# Substitutions in a minibinder against an IS982 family transposase

The target is an IS982 family transposase from Actinomycetes.

Target sequence: MSNEIDTLATALYVTTDDLLAARPDLGPARPRVGIAPRLSDAELVTLAVMQALLGFTSESRWLRYAHTHLGHLFRYVPKQPGYNKRLRNATGMIVAVIRALATDTTLWTDNVWRAAGRVRTDRRESRRT

Starting binder: KLTKEQKKIMKALIRKLKRHVKALKAAGASKLIITLQKLFTEMVVRLAKMMGGKDEEFDELEKNID

Predicted starting complex, target first:
Amino acid sequence: MSNEIDTLATALYVTTDDLLAARPDLGPARPRVGIAPRLSDAELVTLAVMQALLGFTSESRWLRYAHTHLGHLFRYVPKQPGYNKRLRNATGMIVAVIRALATDTTLWTDNVWRAAGRVRTDRRESRRT
Amino acid sequence: KLTKEQKKIMKALIRKLKRHVKALKAAGASKLIITLQKLFTEMVVRLAKMMGGKDEEFDELEKNID
């Protein structure tokens, strides 16, 4: 079980979600009458960055992996054609988010620290099953 | 996928991030902070390669992050 991958994905999601909420100008405002995207912009950025970090060259294999192993982070994992279309349309947003995080990397690293569950490592828990 | 200008932006960001890792090491930052900064730098390089296609400069920038 890859708790480190979970930690990184959670930190990326929370950080991106917070950033886009504070800076909506970084994301494409695309609420359309009829259908809101089931995959949020923060989730999309998280999927793209984690795909790249984990080295998946196939979007289909990545989405299957994400569905199987990261399903608790994503309510909806898109099929490959929808994912590909979202990525093409969001390239500018993704670059802008990465630029913002690179400017103040503590935004991301603080959330990695929090997500690593320091409370969990500070005490050995007597677990009730 | 990335425009030429976006590639230029990503390359500049990666160079800045690599310099920051070196500065943290020189300043005696904790191993944890250095490791997290290296990981972020690697994430950005890999994202740039994924979105920008083949580019030898991204391959060169990926070297020596570890």

Every structure and binding outcome here comes from computational prediction, not from measurement.

## Mutant 1: p.Lys16Met + p.Gln37His

Swap in p.Lys16Met + p.Gln37His and the design ends up a weaker predicted binder. Met16, on the binder's first helix, sits closer to target Ala102 than the lysine does. His37, on the second, keeps the glutamine's hydrogen bond to target Thr105. These contacts do not explain the decline, and the starting binder remains the parent sequence.

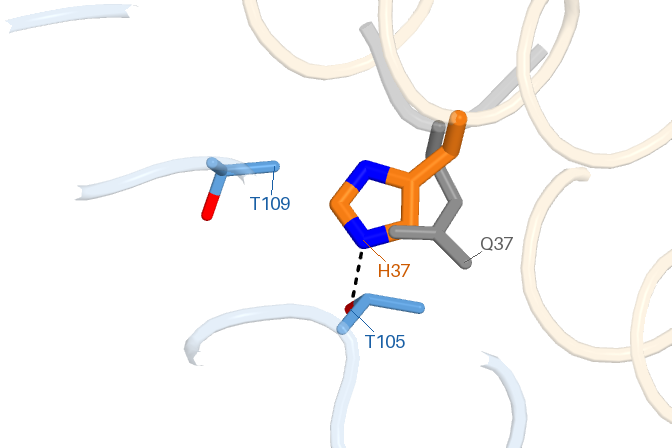
p.Gln37His beside target Thr105 and Thr109, with the old side chain gray, the new one orange and target residues blue. Throughout, dashed lines are the polar contacts of just the one model drawn; some don't hold up in repeat predictions, and the text doesn't count them.

## Mutant 2: p.Ile9Trp + p.Val44Trp + p.Leu47Phe

In this binder, p.Ile9Trp + p.Val44Trp + p.Leu47Phe sharply reduces predicted binding, leaving no reliable model of the complex. In the parent sequence, Ile9 grazes target Val95 and Arg99, Val44 meets target Ile98, and Leu47 nestles among target Ala48, Val49, Ala52 and Ile98. Three added aromatic side chains may overcrowd this surface.

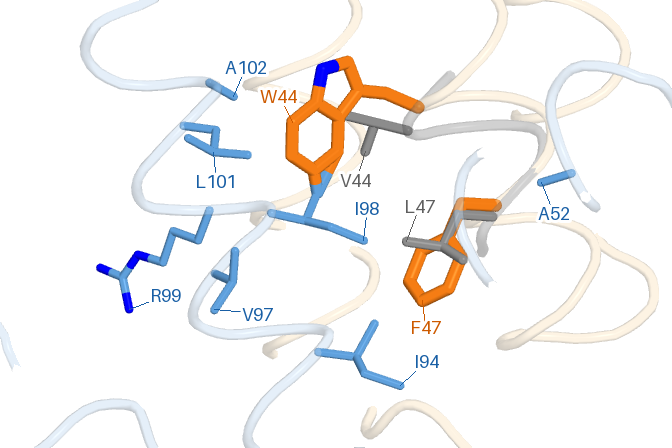
p.Leu47Phe and p.Val44Trp near target Ala52, Ile94, Ile98 and Leu101.

## Mutant 3: p.Leu17Ile + p.Gln37Asn + p.Met51Thr

The combination p.Leu17Ile + p.Gln37Asn + p.Met51Thr is expected to lower affinity greatly, and the mutant cannot be placed with confidence. The original Leu17 rests on target Ala102, Gln37 hydrogen-bonds to target Thr105, and Met51 covers target Thr91 and Ile94. Asparagine and threonine may fall short of those partners, while β-branched isoleucine and threonine suit helices less well.

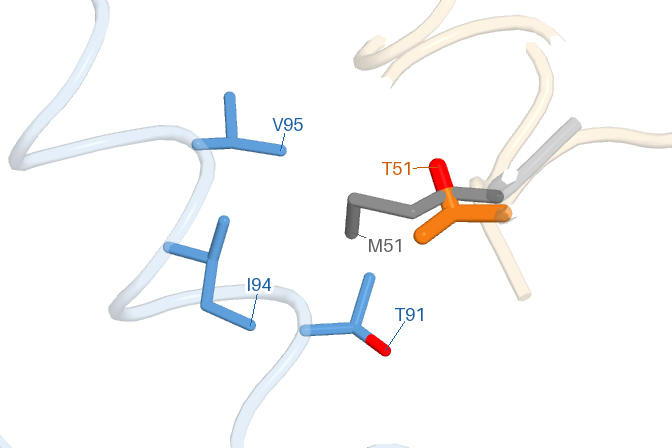
p.Met51Thr overlaid on the parent's pose, with target Thr91, Ile94 and Val95.

## Mutant 4: p.Leu32Lys

A second-helix substitution, p.Leu32Lys, greatly strengthens modelled binding. Both leucine and lysine lie against target Trp113, so the gain involves no new partner. Lysine can rest its hydrocarbon stem on an aromatic ring while keeping its charge in water, which may suit this spot. This mutant becomes the parent sequence.

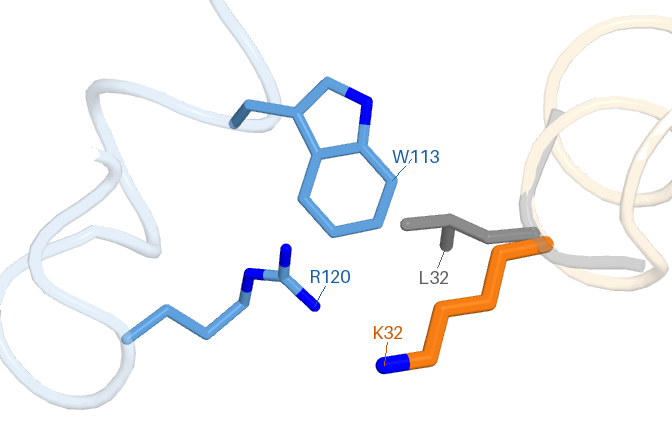
p.Leu32Lys with target Trp113 and Arg120.

## Mutant 5: p.His20Leu

p.His20Leu is expected to weaken binding severely. Either side chain only brushes target Thr105, but elsewhere binder Leu36 and Leu39 both lose contact with target Trp108. The effect may therefore be indirect, through a shift in how the second helix sits.

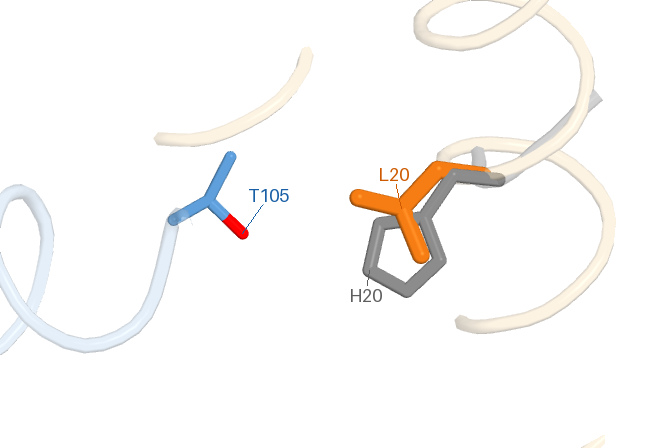
p.His20Leu beside target Thr105.

## Mutant 6: p.Met50Lys

Swap in p.Met50Lys and predicted binding ends up far weaker, with no dependable bound structure. Binder Met50 lies across target Ala48, Gln51 and Ala52. Lysine has similar reach, but bringing its charge against two alanines probably costs hydration with little in return.

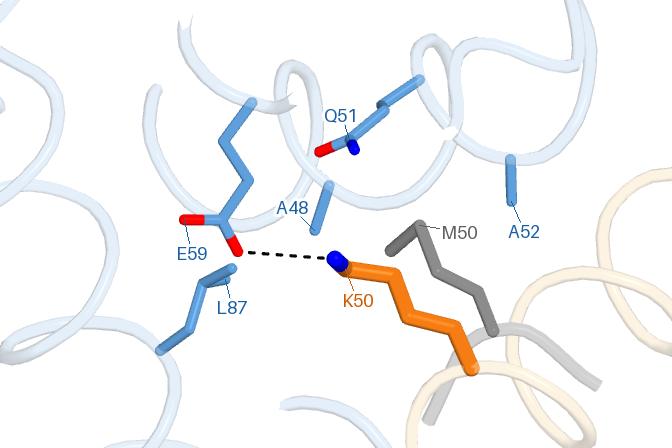
p.Met50Lys among target Ala48, Gln51, Ala52, Glu59 and Leu87.

## Mutant 7: p.Leu13Met + p.Phe40Ala + p.Leu47Gly

In this binder, p.Leu13Met + p.Phe40Ala + p.Leu47Gly greatly reduces computed binding, and the complex becomes uncertain. The parent's Leu13 touches target Ile98, Arg99 and Ala102, while its Phe40 spans target Leu101, Ala102, Thr105 and Trp108. Truncating binder Phe40 and Leu47 together strips nonpolar surface from two patches, and glycine may also loosen the helix.

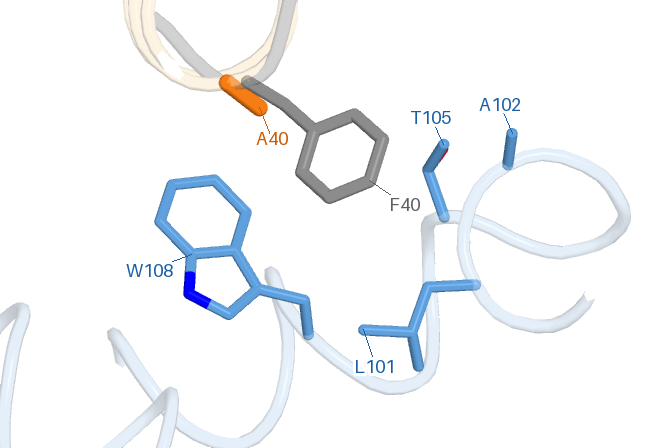
p.Phe40Ala overlaid on the parent's pose, with target Leu101, Ala102, Thr105 and Trp108.

## Mutant 8: p.Leu13Ser + p.Phe40Leu

The pair p.Leu13Ser + p.Phe40Leu is expected to raise affinity for the target. Binder Ser13 only skims the leucine's former partners, while Leu40 retains target Thr105 and Trp108. Binder Ile9 now settles onto target Val95 and Arg99, and binder Leu36 trades packing against target Trp108 for a backbone hydrogen bond to it. Smaller side chains may let the helices seat differently, though neither substitution can be credited alone. Both enter the parent sequence.

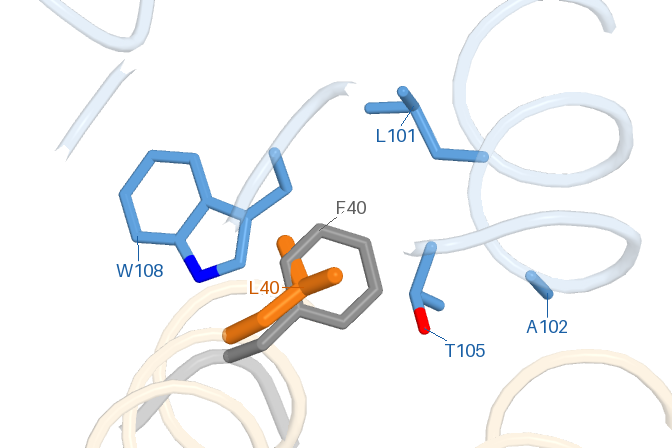
p.Phe40Leu with target Leu101, Ala102, Thr105 and Trp108.

## Mutant 9: p.Ile9Trp + p.Gln37His + p.Arg46Trp

Spanning both helices, p.Ile9Trp + p.Gln37His + p.Arg46Trp drastically weakens predicted binding and yields no trustworthy pose. Binder Arg46 lies along target Ala52 and Leu53 and hydrogen-bonds to the latter's backbone, a geometry tryptophan is unlikely to copy. Binder Trp9 may also be too large for the isoleucine's place on target Val95 and Arg99.

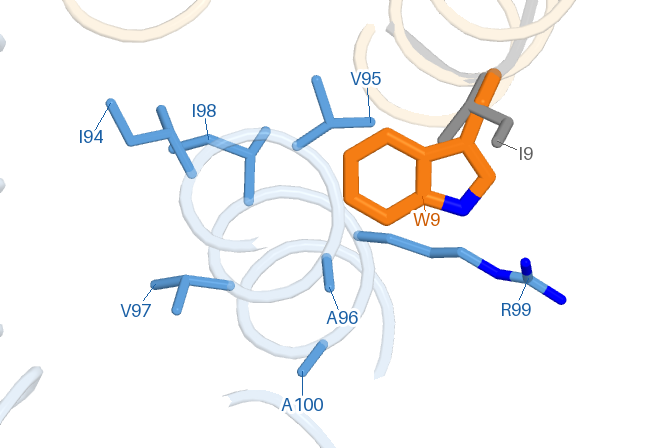
p.Ile9Trp overlaid on the parent's pose, near target Val95, Ile98 and Arg99.

## Mutant 10: p.Gln37Leu + p.Met43Glu

p.Gln37Leu + p.Met43Glu is expected to weaken binding greatly, with no clear placement on the target. Binder Leu37 cannot form the glutamine's hydrogen bond to target Thr105. Binder Met43 faces target Leu12, Val49, Leu53 and Trp108, a hydrophobic cluster where burying a carboxylate is probably costly.

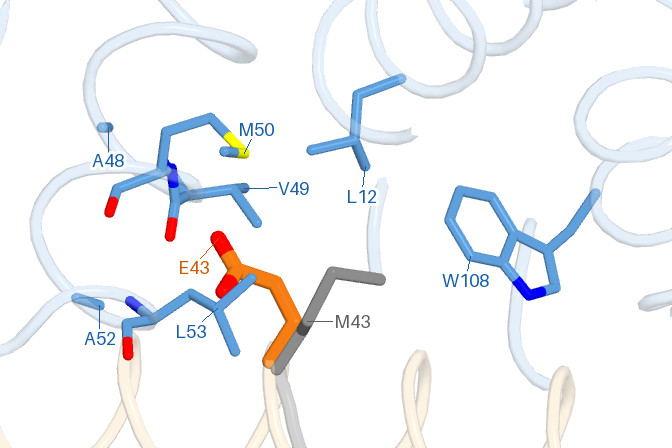
p.Met43Glu overlaid on the parent's pose, with target Leu12, Val49, Leu53 and Trp108.

## Mutant 11: p.Leu17Trp + p.Leu36Trp + p.Met51Gln

Swap in p.Leu17Trp + p.Leu36Trp + p.Met51Gln and the result is a much weaker predicted binder whose position is unresolved. The parent's Leu17 meets target Ala102 and its Leu36 meets target Thr109 and Val112, where tryptophans may not fit. Binder Gln51 would also bring a polar amide toward target Ile94.

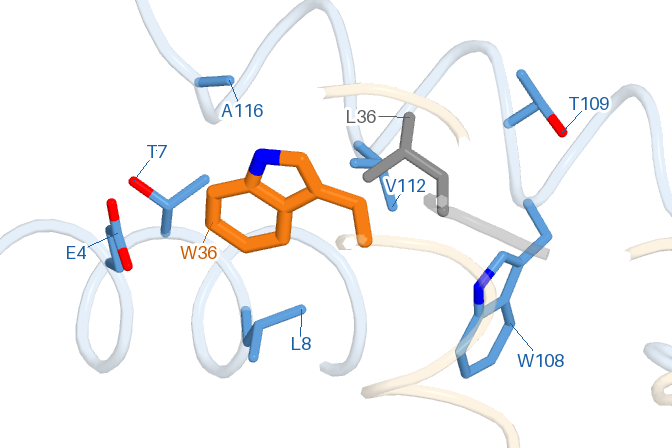
p.Leu36Trp among target Leu8, Trp108, Thr109 and Val112.

## Mutant 12: p.Met10Phe + p.Lys16Gln + p.Met50Lys

In this binder, p.Met10Phe + p.Lys16Gln + p.Met50Lys reduces modelled binding. Binder Phe10 keeps target Val95 and Ile98, and Gln16 draws closer to target Ala102. However, binder Lys50 lacks the methionine's contact with target Ala48, and binder Lys32 leaves target Trp113. Since p.Met50Lys is harmful alone in mutant 6, it is the likeliest cause.

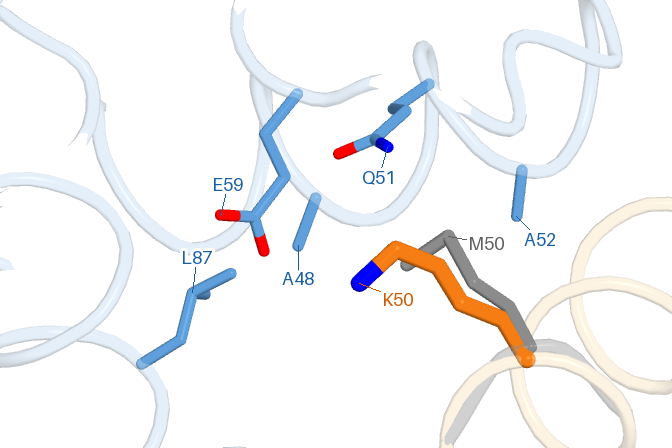
p.Met50Lys near target Ala48, Gln51 and Ala52.

## Mutant 13: p.Lys1Asn + p.Glu42Lys + p.Met43Gly

Introducing p.Lys1Asn + p.Glu42Lys + p.Met43Gly is expected to raise affinity. Binder Lys42 leans on target Leu53, whereas the glutamate has no lasting partner. Binder Gly43 gives up most of the methionine's packing, and Asn1 only grazes target Thr91.

Elsewhere, binder Lys16 gains target Ala102 and binder Leu36 gains target Glu4 and Thr7. The binder loses Lys32's contact with target Trp113, along with the hydrogen bonds from Leu36 to target Trp108 and from Gln37 to target Thr105. This suggests a resettling of the interface that cannot be assigned to one substitution. All three join the parent sequence.

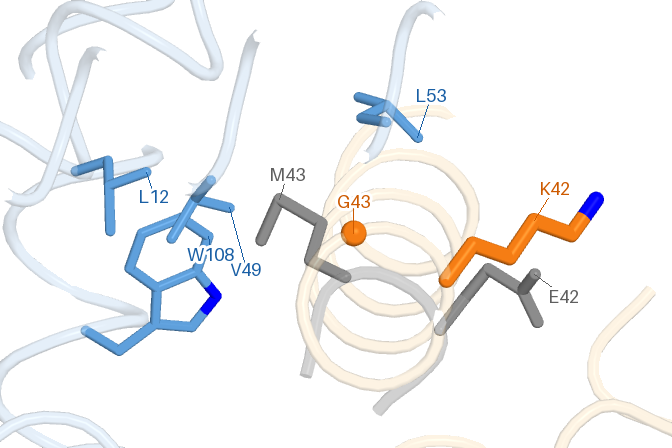
p.Met43Gly and p.Glu42Lys with target Leu12, Val49, Leu53 and Trp108.

## Mutant 14: p.Lys32Leu + p.Lys38Met + p.Lys54Pro

Replacing three lysines, p.Lys32Leu + p.Lys38Met + p.Lys54Pro leaves predicted binding about as it is. Binder positions 38 and 54 make no consistent target contact. The parent's Lys32 now rests on target Ala116, which leucine only brushes, so its earlier advantage may depend on facing target Trp113. The parent sequence is retained.

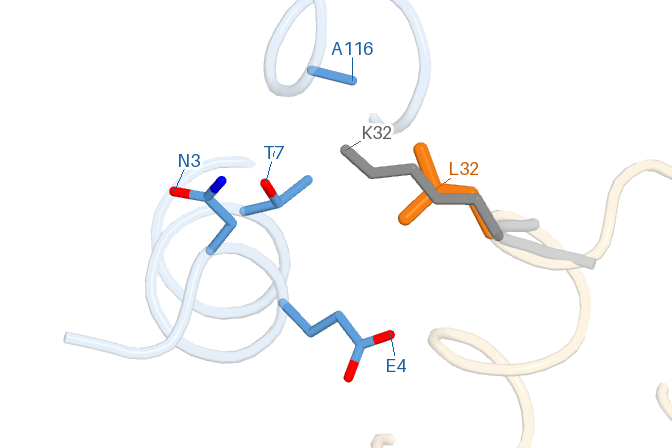
p.Lys32Leu near target Asn3, Glu4, Thr7 and Ala116.

## Mutant 15: p.Leu2Phe + p.Lys16His

p.Leu2Phe + p.Lys16His is expected to leave binding essentially unchanged. Binder Phe2 makes fuller contact with target Thr91 and Val95, and His16 keeps target Ala102. Extra packing from a terminal loop may be worth little if that loop is mobile. Neither substitution is kept.

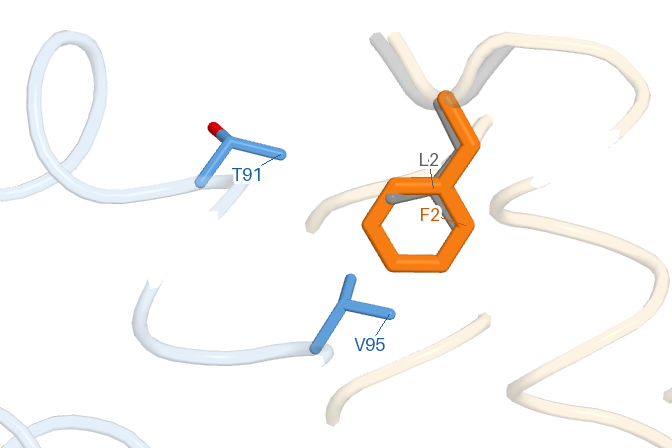
p.Leu2Phe beside target Thr91 and Val95.

## Mutant 16: p.Thr35Lys + p.Gln37Val + p.Gly43Tyr

Swap in p.Thr35Lys + p.Gln37Val + p.Gly43Tyr and computed binding ends up far weaker. Binder Lys35 gains a salt bridge to target Glu4, and Tyr43 reaches target Leu8, Val49 and Leu53. Yet binder Val37 loses the hydrogen bond that glutamine now makes to target Trp108. Binder Leu36 also comes off target Leu8, and binder Leu39 and Arg46 stop packing against target Leu53. The tyrosine may wedge the helix away.

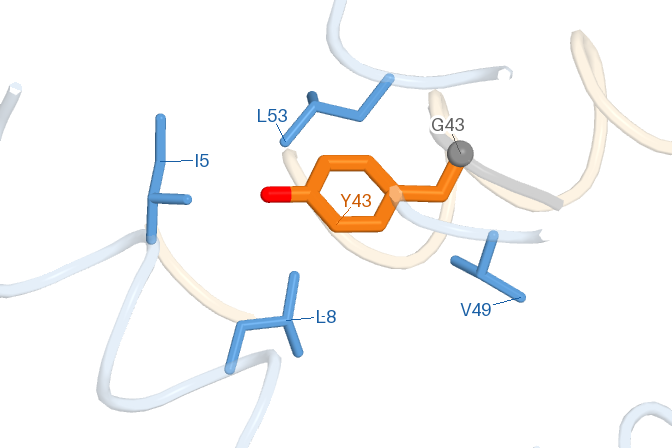
p.Gly43Tyr among target Ile5, Leu8, Val49 and Leu53.

## Mutant 17: p.His20Phe

In this binder, p.His20Phe does not appreciably alter predicted binding, and it is not retained. Phenylalanine keeps contact with target Thr105 but drops the histidine's hydrogen bond to the backbone of target Ala102. Given leucine's poor showing here, a flat ring may matter more than that bond, although the two mutants have different parent sequences.

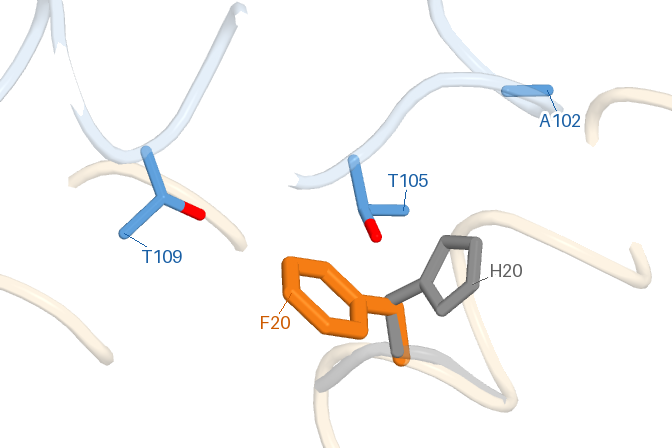
p.His20Phe with target Ala102, Thr105 and Thr109.

## Mutant 18: p.Lys16Val + p.Leu47Phe

The pair p.Lys16Val + p.Leu47Phe is expected to leave affinity roughly intact. Binder Val16 still meets target Ala102. Binder Phe47 keeps target Ala48 but exchanges Val49 and Ala52 for Ile94 and Ile98, while binder Met51 shifts from target Ile94 to Leu87. One set of nonpolar contacts seems to replace another, and the parent sequence stands.

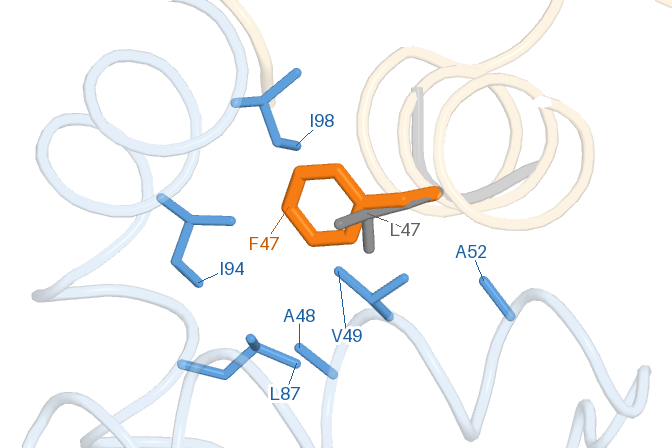
p.Leu47Phe among target Ala48, Val49, Ala52, Leu87, Ile94 and Ile98.

## The final sequence and what the target favors

The best design is mutant 13, which carries p.Lys1Asn + p.Leu13Ser + p.Leu32Lys + p.Phe40Leu + p.Glu42Lys + p.Met43Gly. Its interface is confidently modelled, and it is predicted to bind far better than the starting binder.

Final binder: NLTKEQKKIMKASIRKLKRHVKALKAAGASKKIITLQKLLTKGVVRLAKMMGGKDEEFDELEKNID

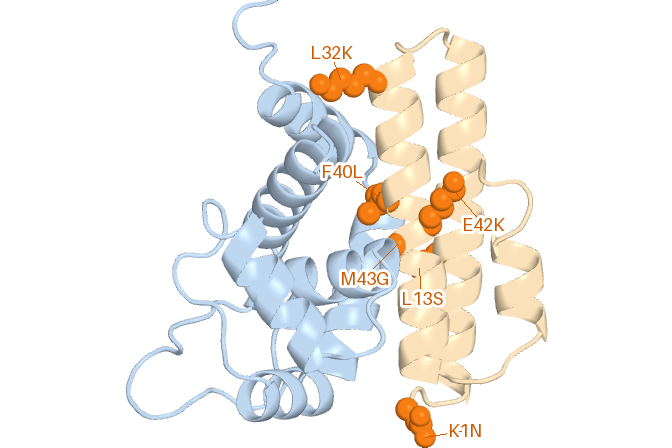
The final complex, with the target pale blue, the binder pale orange and side chains that differ from the start as orange spheres.

The predictions favor a mostly nonpolar face of medium-sized side chains. On the binder's first helix, Ile9, Met10 and Leu17 cover target Val95, Ile98 and Ala102. On the second, Leu36, Leu39, Leu40 and Val44 meet target Leu8, Leu53, Trp108 and Ile98, respectively. Binder Leu47 and Met50 share target Ala52, and binder Met51 reaches target Ile94.

Around that face, the favored binder has hydrogen-bonding Gln37 and Arg46, a ring at position 20, and lysines at 32 and 42, though the benefit at 32 depends on context. Small residues suit binder positions 13 and 43, at least alongside their companion substitutions.

The predictions disfavor lysine at binder position 50 and leucine at 20. Less certainly, because the evidence comes from combined substitutions, they disfavor charge or a bulky ring at 43, replacing Gln37, truncating 40 and 47 together, and crowding the interface with tryptophans.